# Nanobody variants against a Bifidobacterium asparagine synthase

The target was asparagine synthase from Bifidobacterium, possibly a single domain of it: MQTDDTMANTSLKDQISLYPKEGGAIVFVNDTGEYLQINEIGRIILDGLMHGKTVEDCTNEIAEEYRADRQIIVRDTERFLADMGKHVRL

The starting nanobody was: QWQLVESGGGLVQAGGSLRLSCTASGFIIGLYDTGWYRQTAGNEREWVAFIAVNGKTAYADSVKGRFTISRDNAKNTVYLQMNSLKPEDTAVYYCATIGFLSPNSLSWGQGTPVTVSS

Co-folded model of the target and the binder:
């Protein structure tokens, strides 16, 4: 079991490779070799986190761009991140 | 709490038109990729049409040029406009969303039956 403190936000860059595709992206999980599919919203979130944005930054940007209720976007983002957490350390 | 409700089905003569609606409650449908599927008795569900978050669309060959998928985010609804209907389009039509991370689909609706008489 890895005991390092890569819970810091920068560790995500080392755990995945993100490959844009029409309508979203493919996520390659470096440690396991898994390929995951994410939609455009998932891509915005993961790309933002990989580049130093907070979850709050990402949800605010999505709410503004898609003219959507911020509380609903936060809830949906939290669900997404929980699902991603099964594959990567967030 | 998270629901998809299909509506707009019914009985129509061949050559006619129907518009199906898929209305979401408890989540924002425009943040999810959404598809229409259909099922006839004794068969598995068949994909019909798809609309991505970015608005790009795709269609099964059997419906290209006759069906149009669209989304109205203000009404939290995805539509399937079905024109030039044929008896082979008779089915129960379902919508389904795909979560931000595939294959974590959120849910299917209950279905709306469409019957096309010859």
């Amino acid at each position: 079991m890895q005991t390092d403190d890569t819970m810091a936000n920068t560790s995500l860059k080392d755990q995945i490779s993100l490959y844009p595709k029409e309508g979203g992206a493919i996520v390659f999980v470096n440690d396991t070799g898994e390929y995951l599919q994410i939609n455009e919203i998932g891509r915005i979130i993961l790309d933002g986190l990989m580049h130093g944005k907070t979850v709050e930054d990402c949800t605010n940007e999505i709410a503004e761009e898609y003219r959507a209720d911020r509380q609903i976007i936060v809830r949906d983002t939290e669900r997404f991140l929980a699902d991603m957490g099964k594959h990567v350390r967030l | 709490q998270w629901q998809l409700v299909e509506s707009g089905g019914g009985l129509v003569q061949a050559g006619g038109s129907l518009r199906l609606s898929c209305t979401a409650s408890g989540f924002i449908i425009g943040l999810y990729d959404t598809g229409w599927y259909r099922q006839t008795a004794g068969n598995e569900r068949e994909w019909v049409a798809f609309i991505a978050v970015n608005g790009k669309t795709a269609y099964a060959d059997s419906v290209k040029g006759r069906f149009t998928i669209s989304r109205d985010n203000a009404k939290n609804t995805v539509y399937l406009q079905m024109n030039s209907l044929k008896p082979e389009d008779t089915a129960v039509y379902y919508c389904a969303t795909i979560g931000f991370l595939s294959p974590n689909s959120l849910s299917w609706g209950q279905g709306t039956p469409v019957t096309v008489s010859s």

Nobody measured binding here; every structure and every effect came from computational prediction.

## The helical face and the Glu40 edge

The first variant put methionine in place of Ile28 and serine in place of Leu31 in the binder's CDR1, with tyrosine in place of Leu101 in CDR3, numbering each chain sequentially. It ranked lower than the start. The original side chains had covered separate target patches: Ile28 lay against Ala68 and Ile72, Leu31 against Ile41, Tyr66 and Ile73, and Leu101 against Leu36, Phe80, Asp83 and Met84. The variant could not be placed reliably, and no single mutation could be blamed. The start remained the template, the design on which further mutations were made.

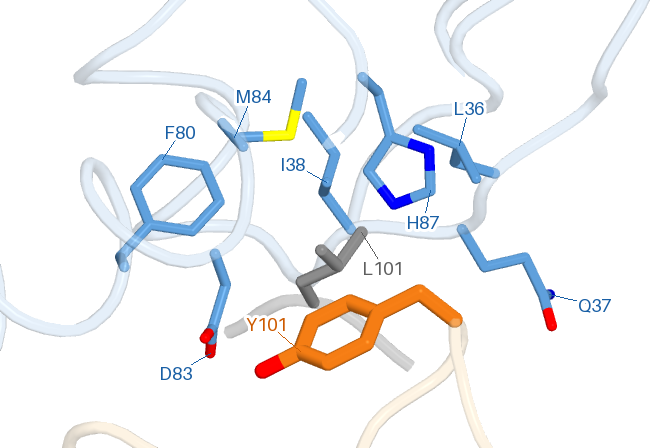
Tyrosine (orange) in place of Leu101 (gray), overlaid on the earlier pose, with target residues including Leu36, Phe80 and Met84 in blue. Only one of the repeated predictions is pictured each time, with dashes for its possible hydrogen bonds; a bond that most other predictions lack is treated as absent in the text.

Arginine in place of Asn54, in CDR2, was predicted to bind much more tightly. The asparagine had only grazed the target's Gly23, whereas the arginine lay against the target's Glu40 and formed a salt bridge with it. A long, positive side chain apparently gained enough from this acid to outweigh the like charge of target Arg43 nearby. This variant became the template.

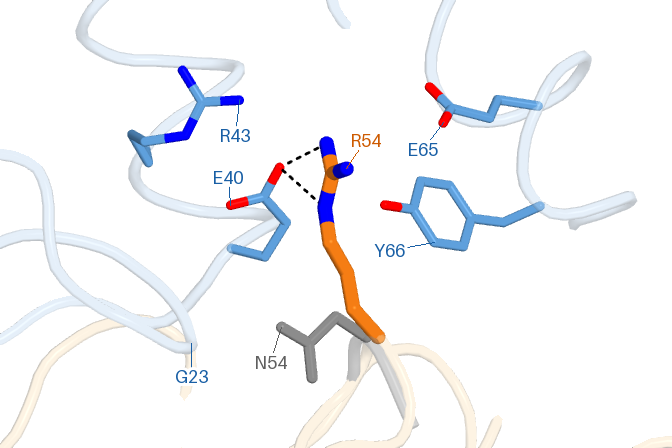
Arginine in place of Asn54, with target Gly23, Glu40 and Arg43.

## Around Asn39 and the Glu22 loop

With phenylalanine in place of Gly99, in CDR3, the design ranked far lower. The glycine had made glancing contact with target Asn39, and the variant had no dependable binding geometry. There may have been no room for a ring, or the loop may have needed glycine's backbone freedom.

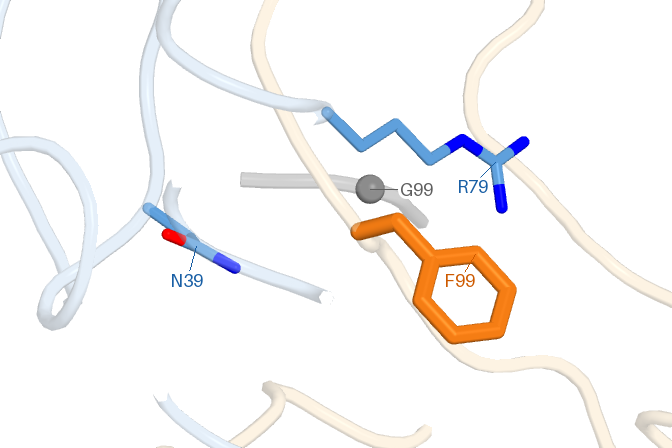
Phenylalanine in place of Gly99, with target Asn39 and Arg79.

The next variant combined leucine in place of Ala52 and tyrosine in place of Lys56, both in CDR2, with threonine in place of Ile98 in CDR3. It was a better predicted binder. Where the alanine had scarcely reached target Gly23, leucine rested against the neighbouring Glu22. Tyrosine kept the lysine's contact with that glutamate but gave up the salt bridge, and threonine lost the isoleucine's faint touch on target Asn39. Fuller packing on the Glu22 loop may have explained the gain, although the mutations were never separated. All three entered the template.

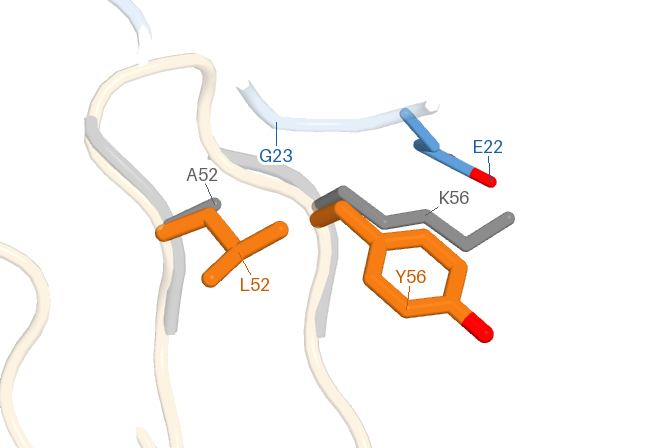
Tyrosine in place of Lys56 and leucine in place of Ala52, with target Glu22 and Gly23.

Asparagine in place of Val53 in CDR2, together with serine in place of Phe100 and lysine in place of Leu101 in CDR3, was predicted to be severely damaging. The valine had sat against target Glu40, Ile41 and Tyr66, and the phenylalanine among target Asn39, Ile41, Ile45, Asp76 and Phe80. No convincing complex emerged. Making all three side chains polar or charged probably removed much of the hydrophobic contact, though each one's share was unknown.

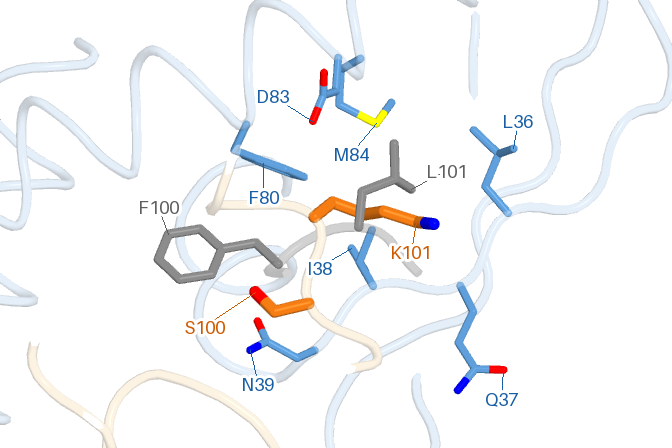
Serine in place of Phe100 and lysine in place of Leu101, overlaid on the earlier pose, with target Leu36, Asn39, Phe80 and Met84.

In CDR1, glutamine in place of Asp33 gave a far poorer predicted binder. The aspartate had merely brushed target Gly23 and Asn39, yet without it the nanobody's position became uncertain. Such light contacts did not explain so large a loss.

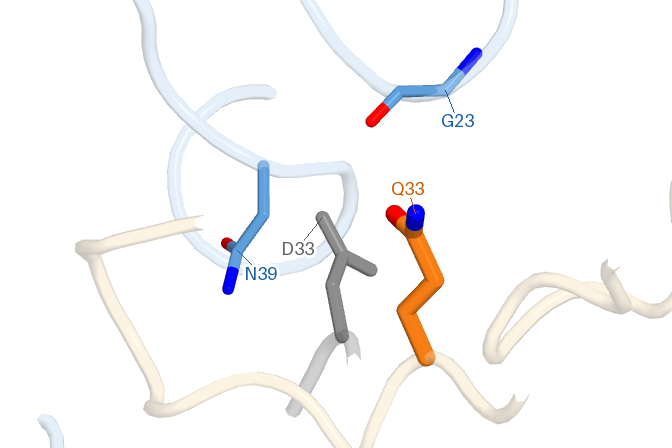
Glutamine in place of Asp33, with target Gly23 and Asn39.

## CDR3 against Phe80

Phenylalanine in place of Leu101 was predicted to bind much more weakly. The ring retained the leucine's contacts with target Leu36, Phe80, Asp83 and Met84, and even reached Ile38, so lost contacts were not the explanation. Perhaps a flat, rigid ring fitted this space between strand and helix less comfortably than a branched chain did. Touching more of the target did not guarantee a better design.

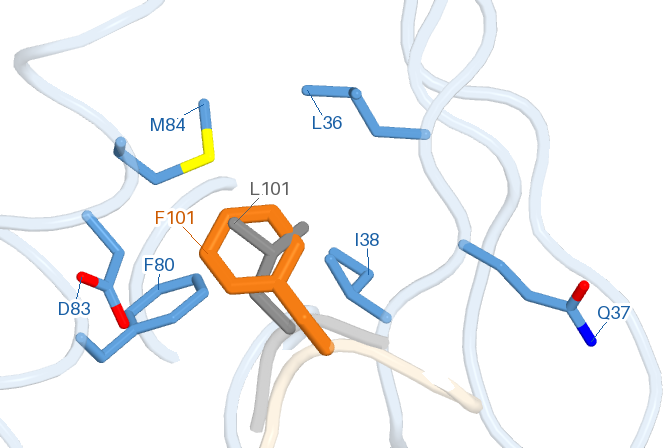
Phenylalanine in place of Leu101, with target Leu36, Ile38, Phe80 and Met84.

One position back, tyrosine in place of Phe100 ranked far below the template. The phenylalanine had settled against target Ile41, Ile45 and Phe80 while its backbone hydrogen-bonded to the backbone of target Asn39. With just a hydroxyl added, no trustworthy pose remained. A plausible reading was that the ring's tip pointed into a place where a polar group would shed water without finding a partner.

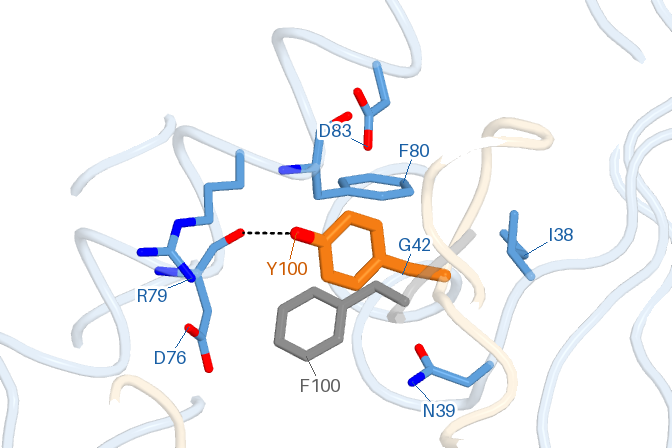
Tyrosine in place of Phe100, with target Asn39, Gly42, Asp76 and Phe80.

## The Ile41 and Tyr66 patch

Another variant carried isoleucine in place of Val53 and glutamine in place of Tyr56 in CDR2, plus methionine in place of Asn104 in CDR3. It was a much poorer predicted binder. In the template, the valine met target Glu40, Ile41 and Tyr66, the tyrosine leaned on target Glu22, and the asparagine hardly reached target Asp83. The new complex was too uncertain to read. Crowding by the isoleucine and loss of the ring's packing were both possible causes.

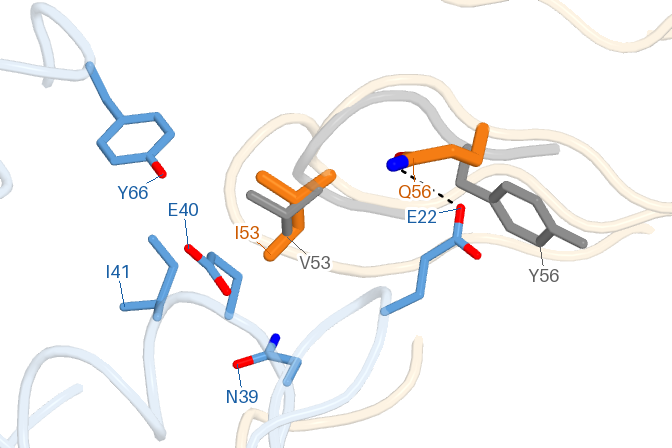
Isoleucine in place of Val53 and glutamine in place of Tyr56, with target Glu22, Glu40, Ile41 and Tyr66.

Isoleucine in place of Val53 came up again, now with arginine in place of Tyr32 and tyrosine in place of Asp33 in CDR1. This combination was predicted to be highly damaging. The binder's Tyr32 had hydrogen-bonded to target Asp76. Arginine could in principle have paired with that acid, but there was no reliable structure to support the idea. Since changing Asp33 alone had already been costly, the loss could not be pinned on the arginine.

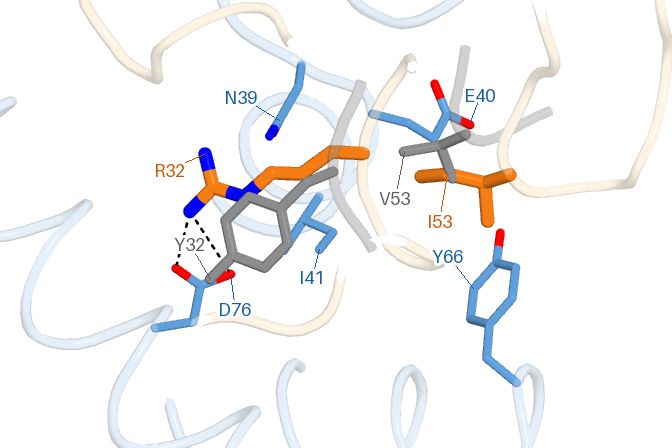
Isoleucine in place of Val53 and arginine in place of Tyr32, with target Ile41, Tyr66 and Asp76.

Then came a mutation in each CDR: threonine in place of Ile28, tyrosine in place of Val53 and tyrosine in place of Phe100. The variant ranked far lower. The old residues had covered the target around Ile72, Tyr66 and Phe80, respectively, and their replacements could not be located with confidence. Tyrosine at binder position 100 had caused a large loss by itself, so this result said little about the other two.

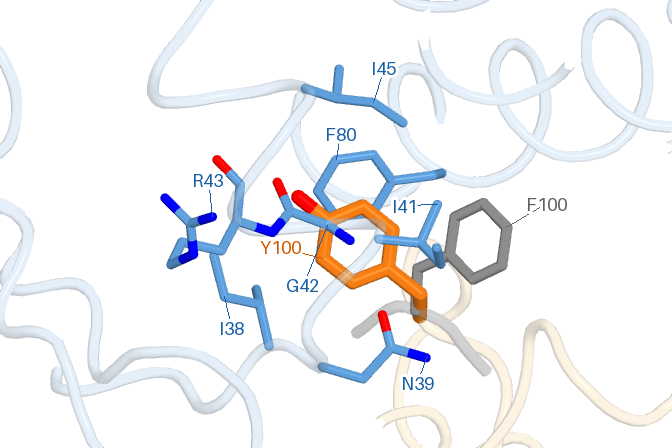
Tyrosine in place of Phe100, overlaid on the earlier pose, with target Asn39, Ile41, Ile45 and Phe80.

## The pocket between the helices and the Ala68 rim

Leucine in place of Phe100 was predicted to bind far more weakly. The backbone hydrogen bond to target Asn39 survived, as did packing against Asn39 and Phe80, but the smaller side chain no longer reached Ile41, Ile45 or Asp76. Hydrophobic character alone seemed insufficient: this pocket apparently needed a side chain broad enough to span it.

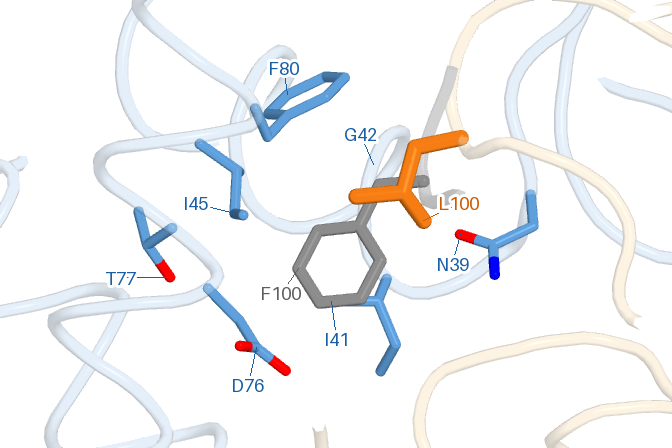
Leucine in place of Phe100, with target Asn39, Ile41, Ile45, Asp76 and Phe80.

Out in CDR1, phenylalanine in place of Ile28 was predicted to be tolerated, ranking about level with the template. The ring kept the contact with target Ala68 and exchanged Ile72 for Tyr66. That looked like an even trade on a surface able to accept more than one hydrophobic shape. The template kept its isoleucine.

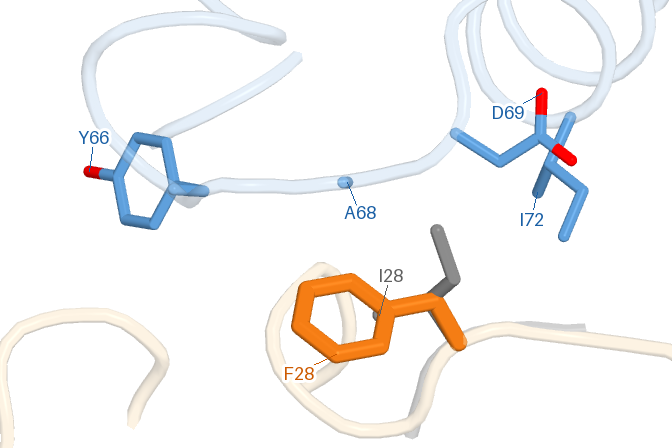
Phenylalanine in place of Ile28, with target Tyr66, Ala68 and Ile72.

Back in CDR3, histidine in place of Leu101 made a far poorer predicted binder. Of the leucine's target partners, only Phe80 remained, while Leu36, Asp83 and Met84 dropped away. The polar ring was probably a poor match for this largely greasy patch. Taken with the phenylalanine result at the same position, it suggested a preference for leucine's aliphatic shape.

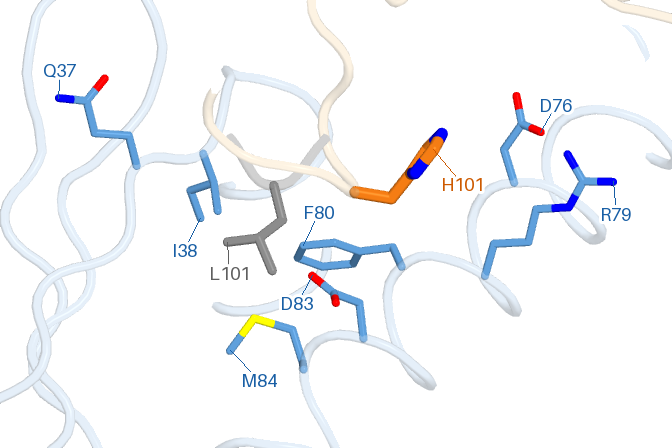
Histidine in place of Leu101, with target Phe80, Asp83 and Met84.

Tryptophan in place of Phe100 was predicted to bind more tightly. It preserved the backbone hydrogen bond to target Asn39 and the packing on Asn39, Ile41, Ile45, Asp76 and Phe80, and it extended to Thr77. The larger indole presumably filled the pocket more completely. That also suggested that tyrosine's difficulty had come from the position or polarity of its hydroxyl, more than from overall bulk. The tryptophan was carried into the template.

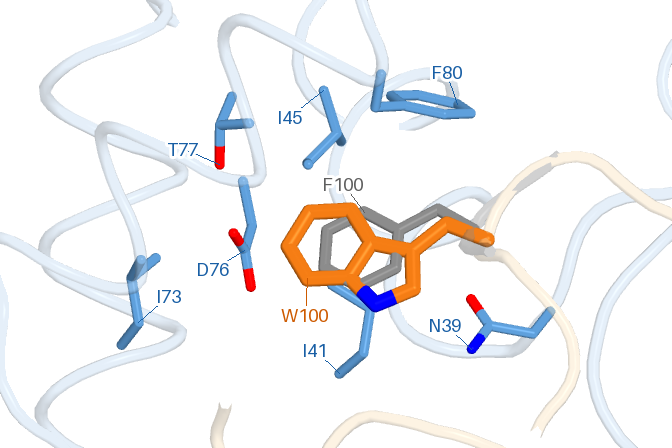
Tryptophan in place of Phe100, with target Asn39, Ile41, Ile45, Thr77 and Phe80.

## Along the Gln37 to Asn39 strand

Serine in place of Leu31 and tryptophan in place of Asp33 in CDR1, with asparagine in place of Arg54 in CDR2, ranked far below the new template. The leucine had contacted target Ile41 and Tyr66, with a backbone hydrogen bond to Asn39, and the arginine had supplied the salt bridge to target Glu40. No credible arrangement was found for the variant. Undoing the earlier arginine gain probably contributed, although either CDR1 mutation could have added to the loss.

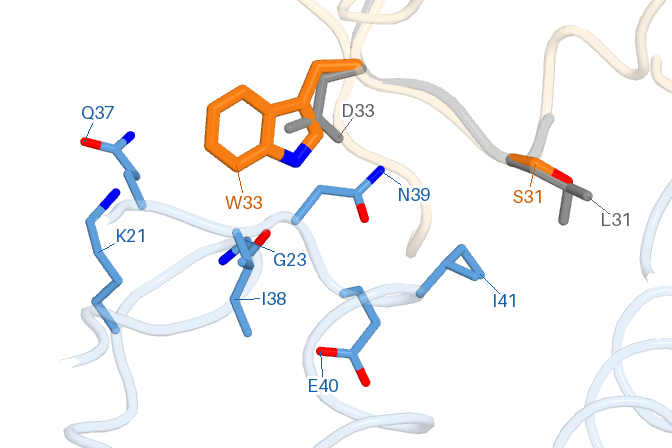
Tryptophan in place of Asp33 and serine in place of Leu31, overlaid on the earlier pose, with target Gly23, Asn39 and Ile41.

A variant with histidine in place of Asp33, isoleucine in place of Val53 and, in CDR3, glutamine in place of Ser102 was predicted to bind much more weakly. Histidine lay against target Gly23 and Asn39 and hydrogen-bonded to the Gly23 backbone. Glutamine kept the serine's backbone pairing with target Gln37 and added packing there. Isoleucine, however, met only target Asn39, giving up the valine's contacts with Glu40, Ile41 and Tyr66. That loss may have outweighed the additions, but so might the removal of the binder's aspartate. The template stayed as it was.

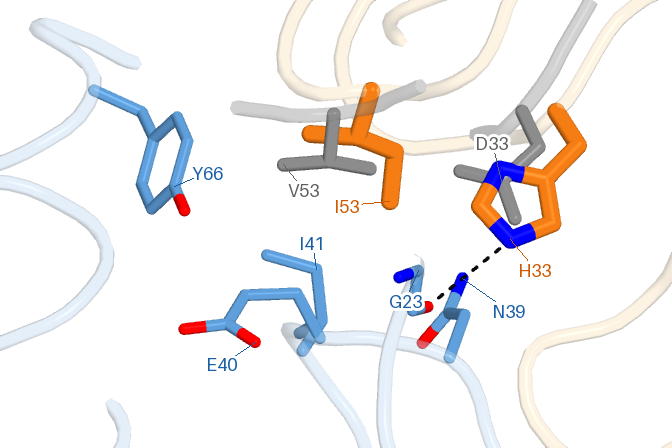
Isoleucine in place of Val53 and histidine in place of Asp33, with target Gly23, Asn39, Glu40, Ile41 and Tyr66.

## The interface as a whole

The best design overall was: QWQLVESGGGLVQAGGSLRLSCTASGFIIGLYDTGWYRQTAGNEREWVAFILVRGYTAYADSVKGRFTISRDNAKNTVYLQMNSLKPEDTAVYYCATTGWLSPNSLSWGQGTPVTVSS

It ranked far higher than the start and had a confidently predicted interface. It carried leucine in place of Ala52, arginine in place of Asn54, tyrosine in place of Lys56, threonine in place of Ile98 and tryptophan in place of Phe100.

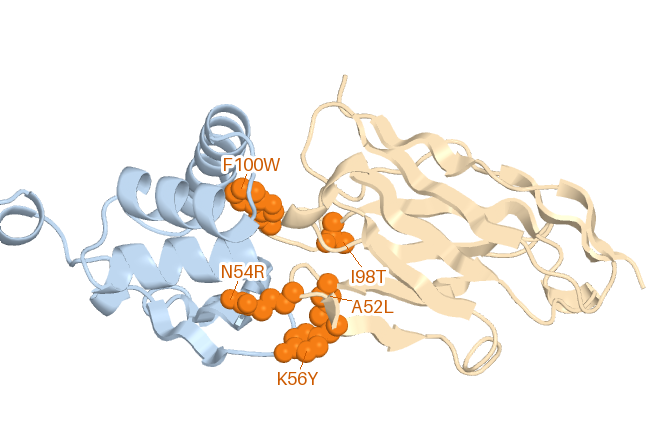
The final complex, with the target in pale blue, the binder in pale orange and side chains that differ from the start as orange spheres.

So what did this target want from a binder? In CDR3, the predictions favored a large aromatic side chain at position 100, preferably tryptophan, spanning the pocket between target Ile41, Ile45, Thr77 and Phe80. Beside it they favored leucine at 101, against target Leu36, Phe80 and Met84, with the backbones of binder residues 100 and 102 paired to the target strand at Asn39 and Gln37.

In CDR2, they favored arginine at 54 facing target Glu40, the largest gain from a single mutation. The binder's Leu52, Tyr56 and Thr98 were supported only as a group. Its Leu31 and Val53 covered target Ile41 and Tyr66, and its Tyr32 bonded to target Asp76, although these three were only ever changed alongside other residues. Binder position 28 accepted either isoleucine or phenylalanine.

The predictions argued against leucine or tyrosine at binder position 100, rings at 101, and polar replacements for several hydrophobic contact residues at once. They also favored leaving the binder's Gly99 and Asp33 alone: both made little contact with the target, yet the single mutation tried at each was predicted to be very damaging.